The target is a DUF1508 domain-containing protein from Bacteroidota: MILEFTDDEITPIHTKNMKREPTFEIARSRDKKYYWNLKASFGQVLLTSGIYSSKDNCIEGIVLSKESIKNSNFLPQQTTNGEYYIVQISIDCQFLSRSEFYSTKESMEIGLIAIKKCIPIADIFEIL

The starting binder is a nanobody, numbered sequentially along its chain: QVQLVESGGGLVQAGGSLRLSCAASGFISINSMSYWYRQAPGKEREWVAAILYAGDLIRYADSVKGRFTISRDNAKNTVYLQMNSLKPEDTAVYYCNVRDAERFLEGINYWGQGTQVTVSA

Modelled complex:
């Protein structure tokens, strides 16, 4: 007989039956503020958020990211060195997150497809 | 580092016009995202307009489309909001906001002090 796990000790038991690859991971910045990363399978970071003053605001940012998945919410960009990246904005144009840098426009477009597929299925984890 | 100073607010009759300015002291990247927000008494701050990058993308809230125009003068390091056909519901403190998306983890998110706009009936 396997003992039941408590909510404050481990990941919920029903999530163990399906390997959950994409995650929104909440992390701490150096100045003790919060941000999140959207990670794909094997840990590749697809999106990194801005900085939040509280964990609750960071979680709200993740919820807003999940609500901001239309093409108009993703803005292709170039760095000053000519690399490509994507900025995610909310419906009211608030900055939500930025993608990794891509060397070509084509890899950026493939990256966007991955981002839009991962966001709806990614669960939230907190890194302690 | 960068300081934003709004100006151009004031009292105006309904149907009138005002031009707000947001002057930045210091370097603002061509990759910056510039915004106008407003906050009426007792209400939450709301987004009004955005001009992203070097002016490649311009967006407006539905409530101001066709009446307000955001623009940018890179040589003067200044963002403008031309407000025409003003209505009493446009009464608010207007705030300028600038973000640098390329270096976002450095916490580059600047706000001005605000400028009051009052539209009388």
């Amino acid at each position: 007989m396997i003992l039941e796990f408590t909510d404050d000790e481990i990941t919920p038991i029903h999530t163990k039956n399906m390997k959950r690859e994409p995650t929104f991971e909440i992390a701490r910045s150096r100045d003790k503020k919060y941000y999140w990363n959207l990670k794909a399978s094997f840990g590749q970071v697809l999106l990194t958020s801005g900085i939040y003053s509280s964990k609750d605001n960071c979680i709200e940012g993740i919820v807003l990211s999940k609500e901001s998945i239309k093409n108009s919410n993703f803005l292709p960009q170039q760095t000053t060195n000519g690399e490509y990246y994507i900025v995610q904005i909310s419906i009211d144009c608030q900055f939500l997150s930025r993608s990794e840098f891509y060397s070509t426009k084509e890899s950026m477009e493939i990256g966007l497809i991955a981002i839009k597929k991962c966001i709806p299925i990614a669960d939230i984890f907190e890194i302690l | 580092q960068v300081q934003l100073v709004e100006s151009g607010g004031g009292l105006v009759q309904a149907g009138g016009s005002l031009r707000l300015s947001c002057a930045a002291s210091g370097f603002i990247s061509i990759n910056s995202m510039s915004y106008w927000y407003r906050q009426a008494p007792g209400k939450e701050r709301e987004w009004v307009a955005a001009i992203l990058y070097a002016g490649d993308l311009i967006r407006y809230a539905d409530s101001v489309k066709g009446r307000f125009t955001i623009s940018r003068d890179n040589a003067k390091n200044t963002v403008y909001l031309q407000m025409n056909s003003l209505k009493p519901e446009d009464t608010a403190v207007y705030y300028c906001n600038v973000r640098d998306a390329e270096r976002f983890l450095e916490g580059i998110n600047y706000w001005g002090q605000g400028t009051q706009v009052t539209v009388s009936a």

All structures and binding outcomes here are computed, not measured.

What does R59N, in the binder's CDR2, do to the starting design?

Result: Predicted affinity falls, and the start remains the running best. Asparagine lies against target C93 as arginine does, but binder W47 loses its own contact with C93. The longer arginine may help seat this part of the binder.

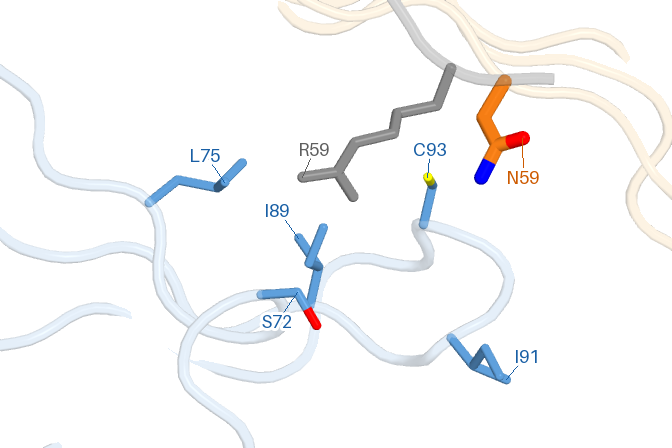
R59N with the old side chain in gray, the new one in orange, and target S72, L75, I89, I91 and C93 in blue. Only one of the repeated predictions is pictured each time, with dashes for its possible hydrogen bonds; the text follows the consensus of the predictions, so the two can differ.

How does the binder fare with R103T in CDR3?

Result: It ranks higher and becomes the running best. Neither side chain holds a steady contact with the target, so the benefit is probably indirect. Hydrogen bonds appear from binder N31 and the E102 backbone to target Y85, and from binder R59 to the target S72 backbone, although binder W47, Y53 and F104 lose some packing.

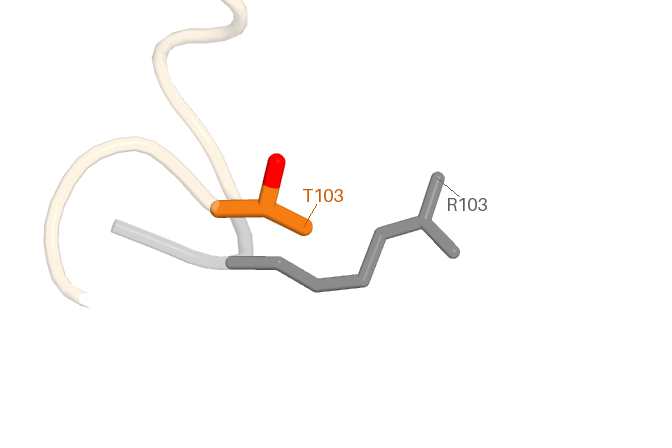
R103T, with no target residue near enough to draw.

What follows from G55S in the binder's CDR2?

Result: The design ranks far lower and cannot be placed reliably on the target. The glycine has no lasting target contact to lose; it may instead allow a loop shape that serine disfavors.

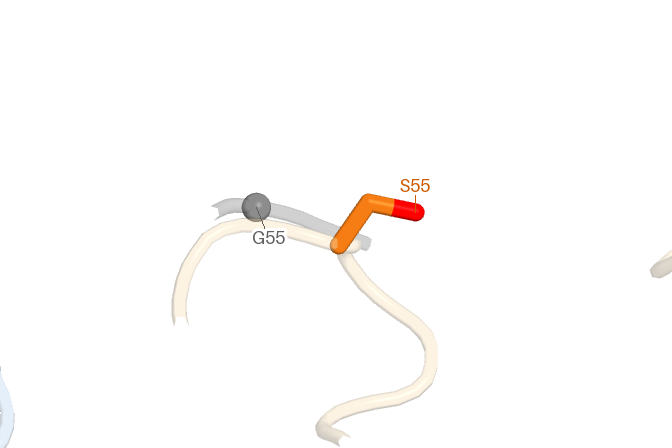
G55S, with no target residue within drawing range.

How does I30R, in the binder's CDR1, compare with the running best?

Result: Predicted affinity rises, and I30R is carried forward with R103T. Isoleucine makes no steady contact, whereas arginine grazes target Q77, and binder A101 now meets target V87. A polar residue may suit this rim position, though so light a touch explains little.

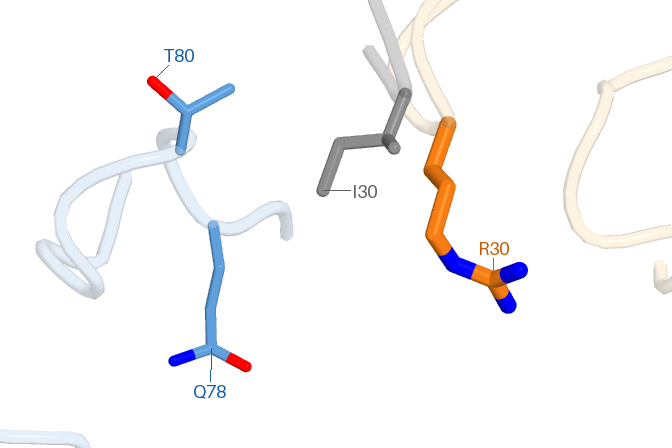
I30R beside target Q78 and T80.

What happens when F104Y adds a hydroxyl to the binder's CDR3?

Result: The design is far inferior by the score. Phenylalanine rests along target F95, L96, S97 and R98, while the tyrosine version has no dependable binding geometry. The site may lack either room or a hydrogen-bond partner for the hydroxyl.

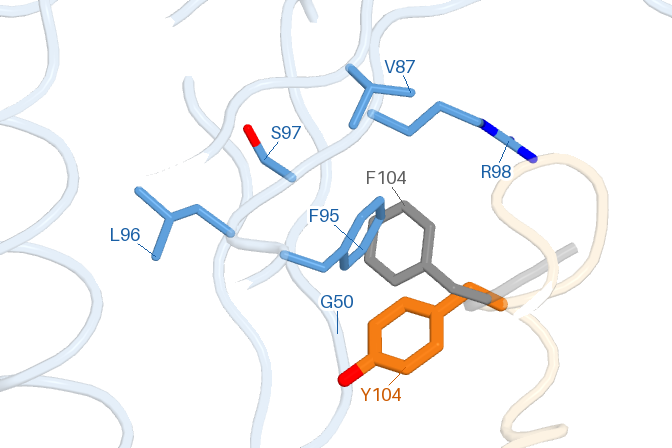
F104Y among target G50, V87, F95, L96, S97 and R98.

What is the effect of M33W in the binder's CDR1?

Result: The modelled interaction gets much weaker. Methionine sits against target C93 and F95; tryptophan keeps F95 but trades C93 for L75 and Q77. Binder R59 loses hydrogen bonds to the target backbone at S90 and I91, and binder A101 leaves target V87. The rigid ring probably displaces its neighbors where flexible methionine fits.

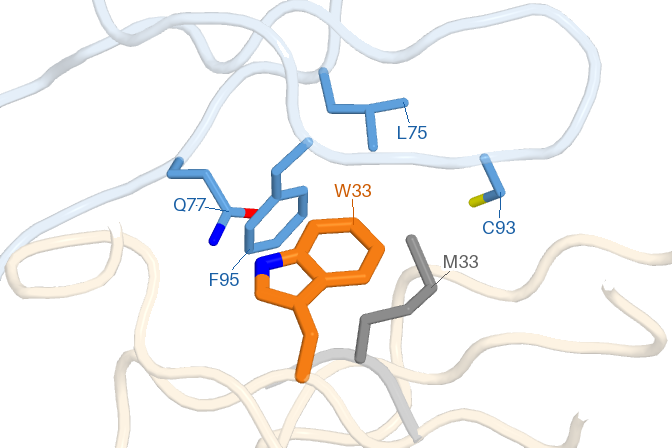
M33W with target L75, Q77, C93 and F95.

Where does a design with E102N in CDR3 rank?

Result: It ranks far below the running best. Binder E102 lies against target T79 and Y85, and its backbone hydrogen-bonds to target Y85 and R98. Asparagine yields no trustworthy placement of the binder, suggesting that glutamate's length or charge supports this arrangement.

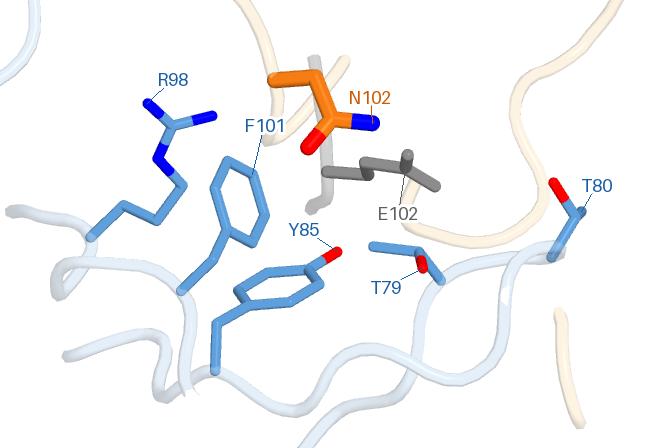
E102N near target T79, T80, Y85, R98 and F101.

What does F104E, which puts a charge in the binder's CDR3, do?

Result: Predicted affinity falls sharply. Of the target stretch from F95 to R98 that phenylalanine covers, glutamate retains only F95. Binder M33 also loses target F95, and binder R59 its bonds to target S90 and I91. Together with F104Y, this points to a preference for a nonpolar ring.

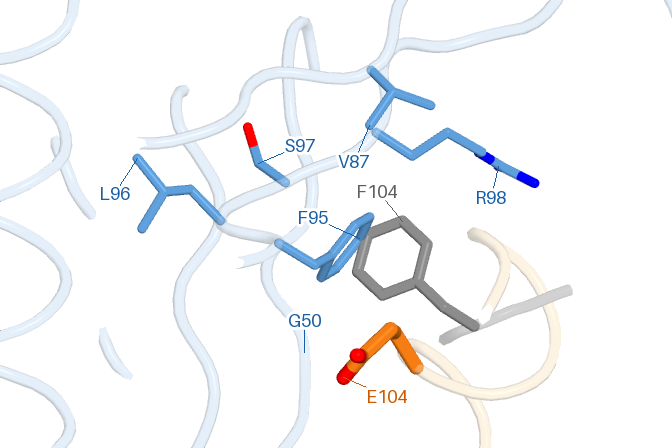
F104E among target G50, V87, F95, L96, S97 and R98.

How does the binder respond to A101Y in CDR3?

Result: The mutation is predicted to weaken binding greatly. Alanine nestles among target Y85, V87 and F95, and tyrosine keeps only V87 and F95. Binder W47 and F104 gain packing, but M33 loses target F95, and binder N31 and R59 lose hydrogen bonds to target Q78 and S90, respectively. The space seems too tight for a ring.

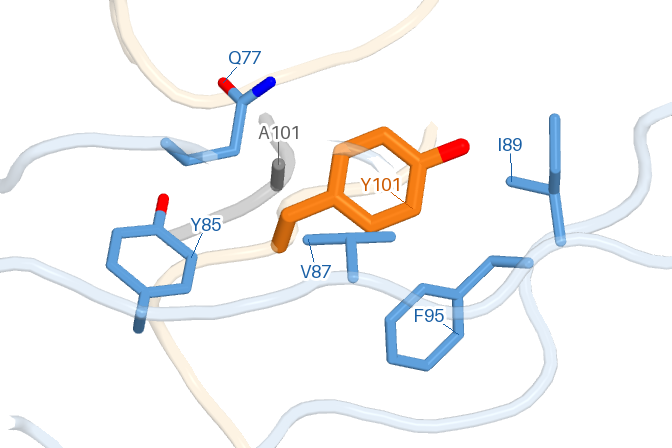
A101Y with target Q77, Y85, V87, I89 and F95.

What does G55S in CDR2 do now that the binder carries I30R?

Result: It again ranks far lower, with no reliable bound arrangement. Contacts offer no explanation, but the repeat fits the idea that this loop needs glycine's backbone freedom.

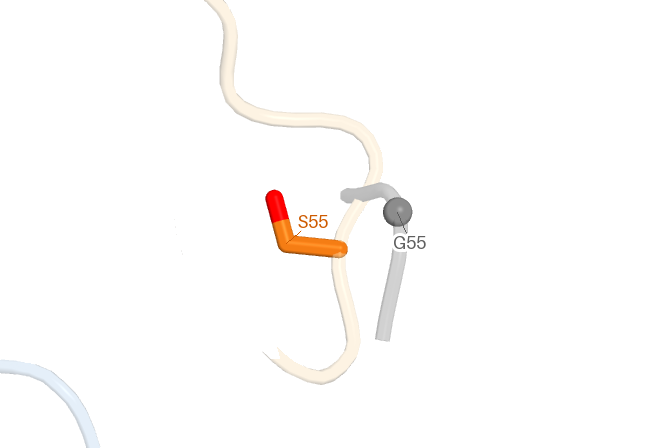
G55S laid onto the earlier design's pose, with no target residue close enough to show.

What comes of R99Q in the binder's CDR3?

Result: The modelled interaction gets stronger, and R99Q joins the running best. Glutamine keeps arginine's packing against target F95 but not its hydrogen bond to target Q94. Binder F104 gains target G50, while binder R59 loses its bonds to target S90 and I91, and binder A101 leaves target V87. The contacts alone do not explain the gain; shedding bulk or positive charge may help CDR3 settle.

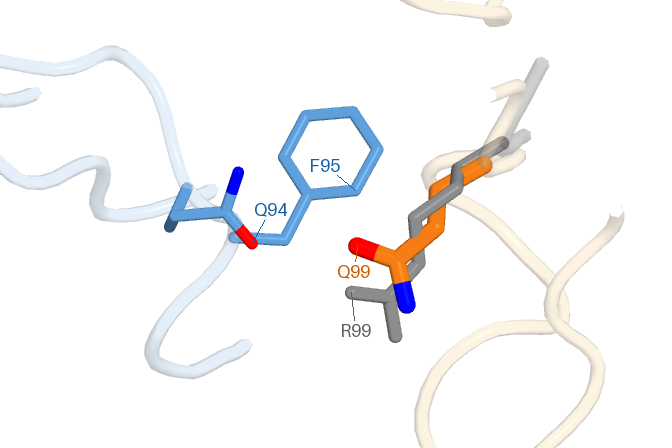
R99Q beside target Q94 and F95.

What if Q99A shortens the same binder side chain?

Result: Predicted affinity is about the same, so Q99 stays. Alanine still meets target F95, and binder N31 switches a hydrogen bond from target Y85 to Q77. The previous gain therefore seems to come from removing arginine more than from adding an amide.

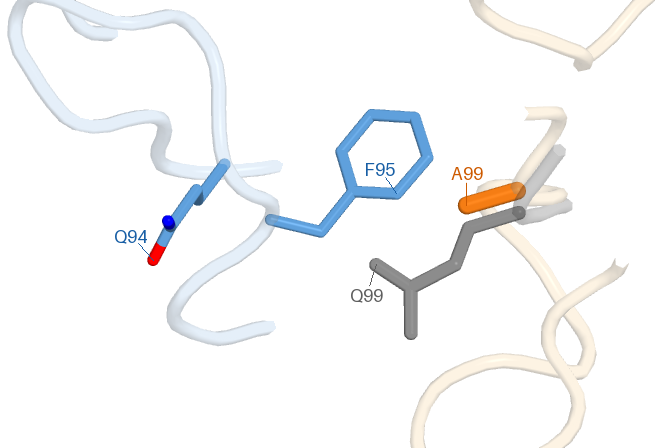
Q99A beside target Q94 and F95.

How does N109S, late in the binder's CDR3, affect the design?

Result: It ranks about level with the running best, which is kept. Neither residue steadily engages the target, consistent with a tolerant position outside the interface.

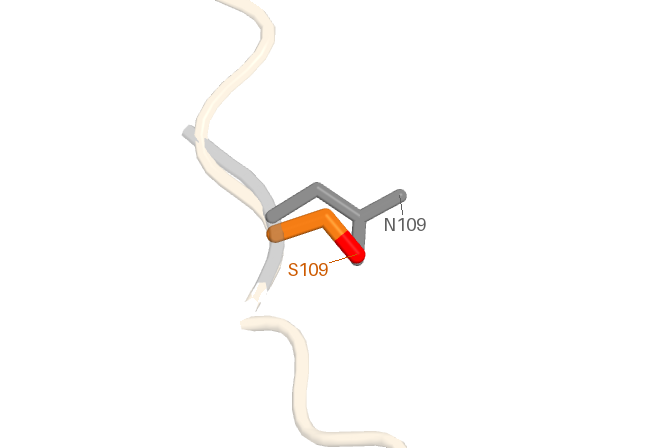
N109S, with no target residue near enough to appear.

What does A50T do in the binder's CDR2?

Result: The design is inferior by the score. Both residues lie against target C93, so the contacts leave the drop unexplained. Branched threonine may crowd a spot that alanine fits.

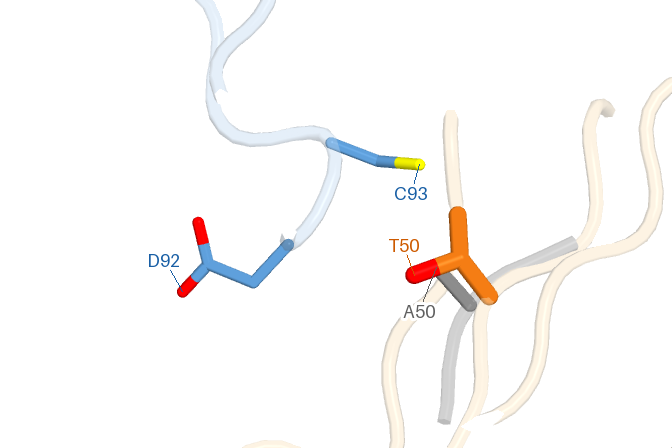
A50T next to target D92 and C93.

How does D100T in the binder's CDR3 fare?

Result: It is predicted to weaken binding. Either residue only brushes target F95, but other contacts shift: binder A101 trades target Y85 and F95 for R98, binder L57 leaves target L75, and binder N31 gains target Q77. Aspartate may help shape the loop that positions A101.

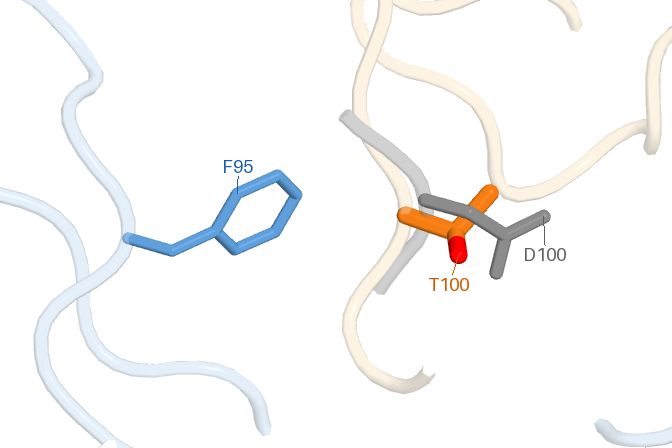
D100T near target F95.

What is the outcome of Y35N in the binder's CDR1?

Result: The modelled interaction is essentially unchanged, and Y35 stays. Tyrosine packs against target C93 and Q94 and hydrogen-bonds to the C93 backbone, whereas asparagine hardly reaches C93. New contacts of binder W47 with target C93 and binder L52 with target L75 may compensate.

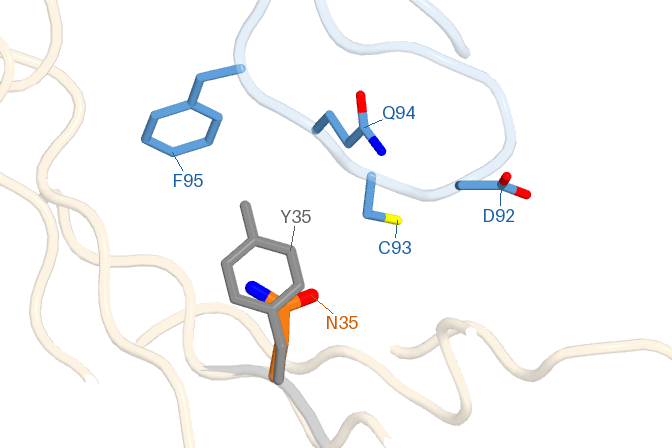
Y35N with target D92, C93, Q94 and F95.

The best design overall carries I30R, R99Q and R103T, ranks far higher than the start, and has a confidently predicted interface: QVQLVESGGGLVQAGGSLRLSCAASGFISRNSMSYWYRQAPGKEREWVAAILYAGDLIRYADSVKGRFTISRDNAKNTVYLQMNSLKPEDTAVYYCNVQDAETFLEGINYWGQGTQVTVSA

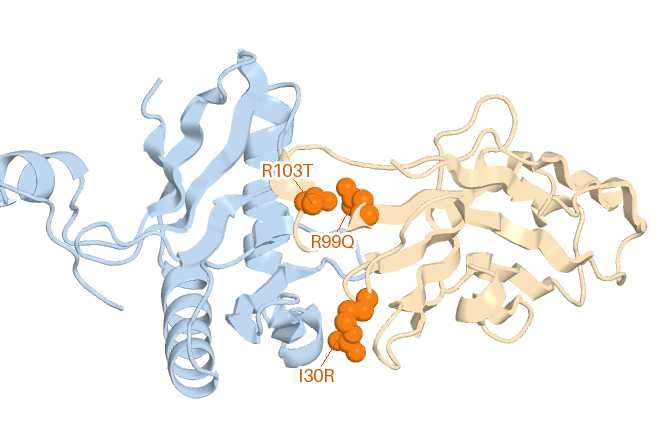
The whole final complex, with the target in pale blue, the binder in pale orange and the side chains that differ from the start as orange spheres.

Against this target, the predictions favor close, largely nonpolar packing around C93 and F95 and along the strand to R98. In the binder's CDR3, that means phenylalanine at 104 against target G50 and F95 through R98, a small alanine at 101 against target Y85 and F95, and glutamate at 102 on target Y85. Binder L105, which no design varies, extends the contact to target T48, S49 and R98.

Around target C93, the favored binder residues are a flexible methionine at 33, alanine at 50 and a long arginine at 59, which also hydrogen-bonds to the target S72 backbone. Binder N31 adds hydrogen bonds to target Q78 and Y85, and binder Y37 to target Q94.

Binder positions with little direct contact matter too: the predictions prefer arginine at 30, glycine at 55, aspartate at 100 and threonine at 103. They accept glutamine or alanine at 99, and tolerate asparagine at 35 and serine at 109. They disfavor arginine at 99 or 103, added bulk at 33, 50 or 101, asparagine at 59 or 102, and a hydroxyl or negative charge at 104.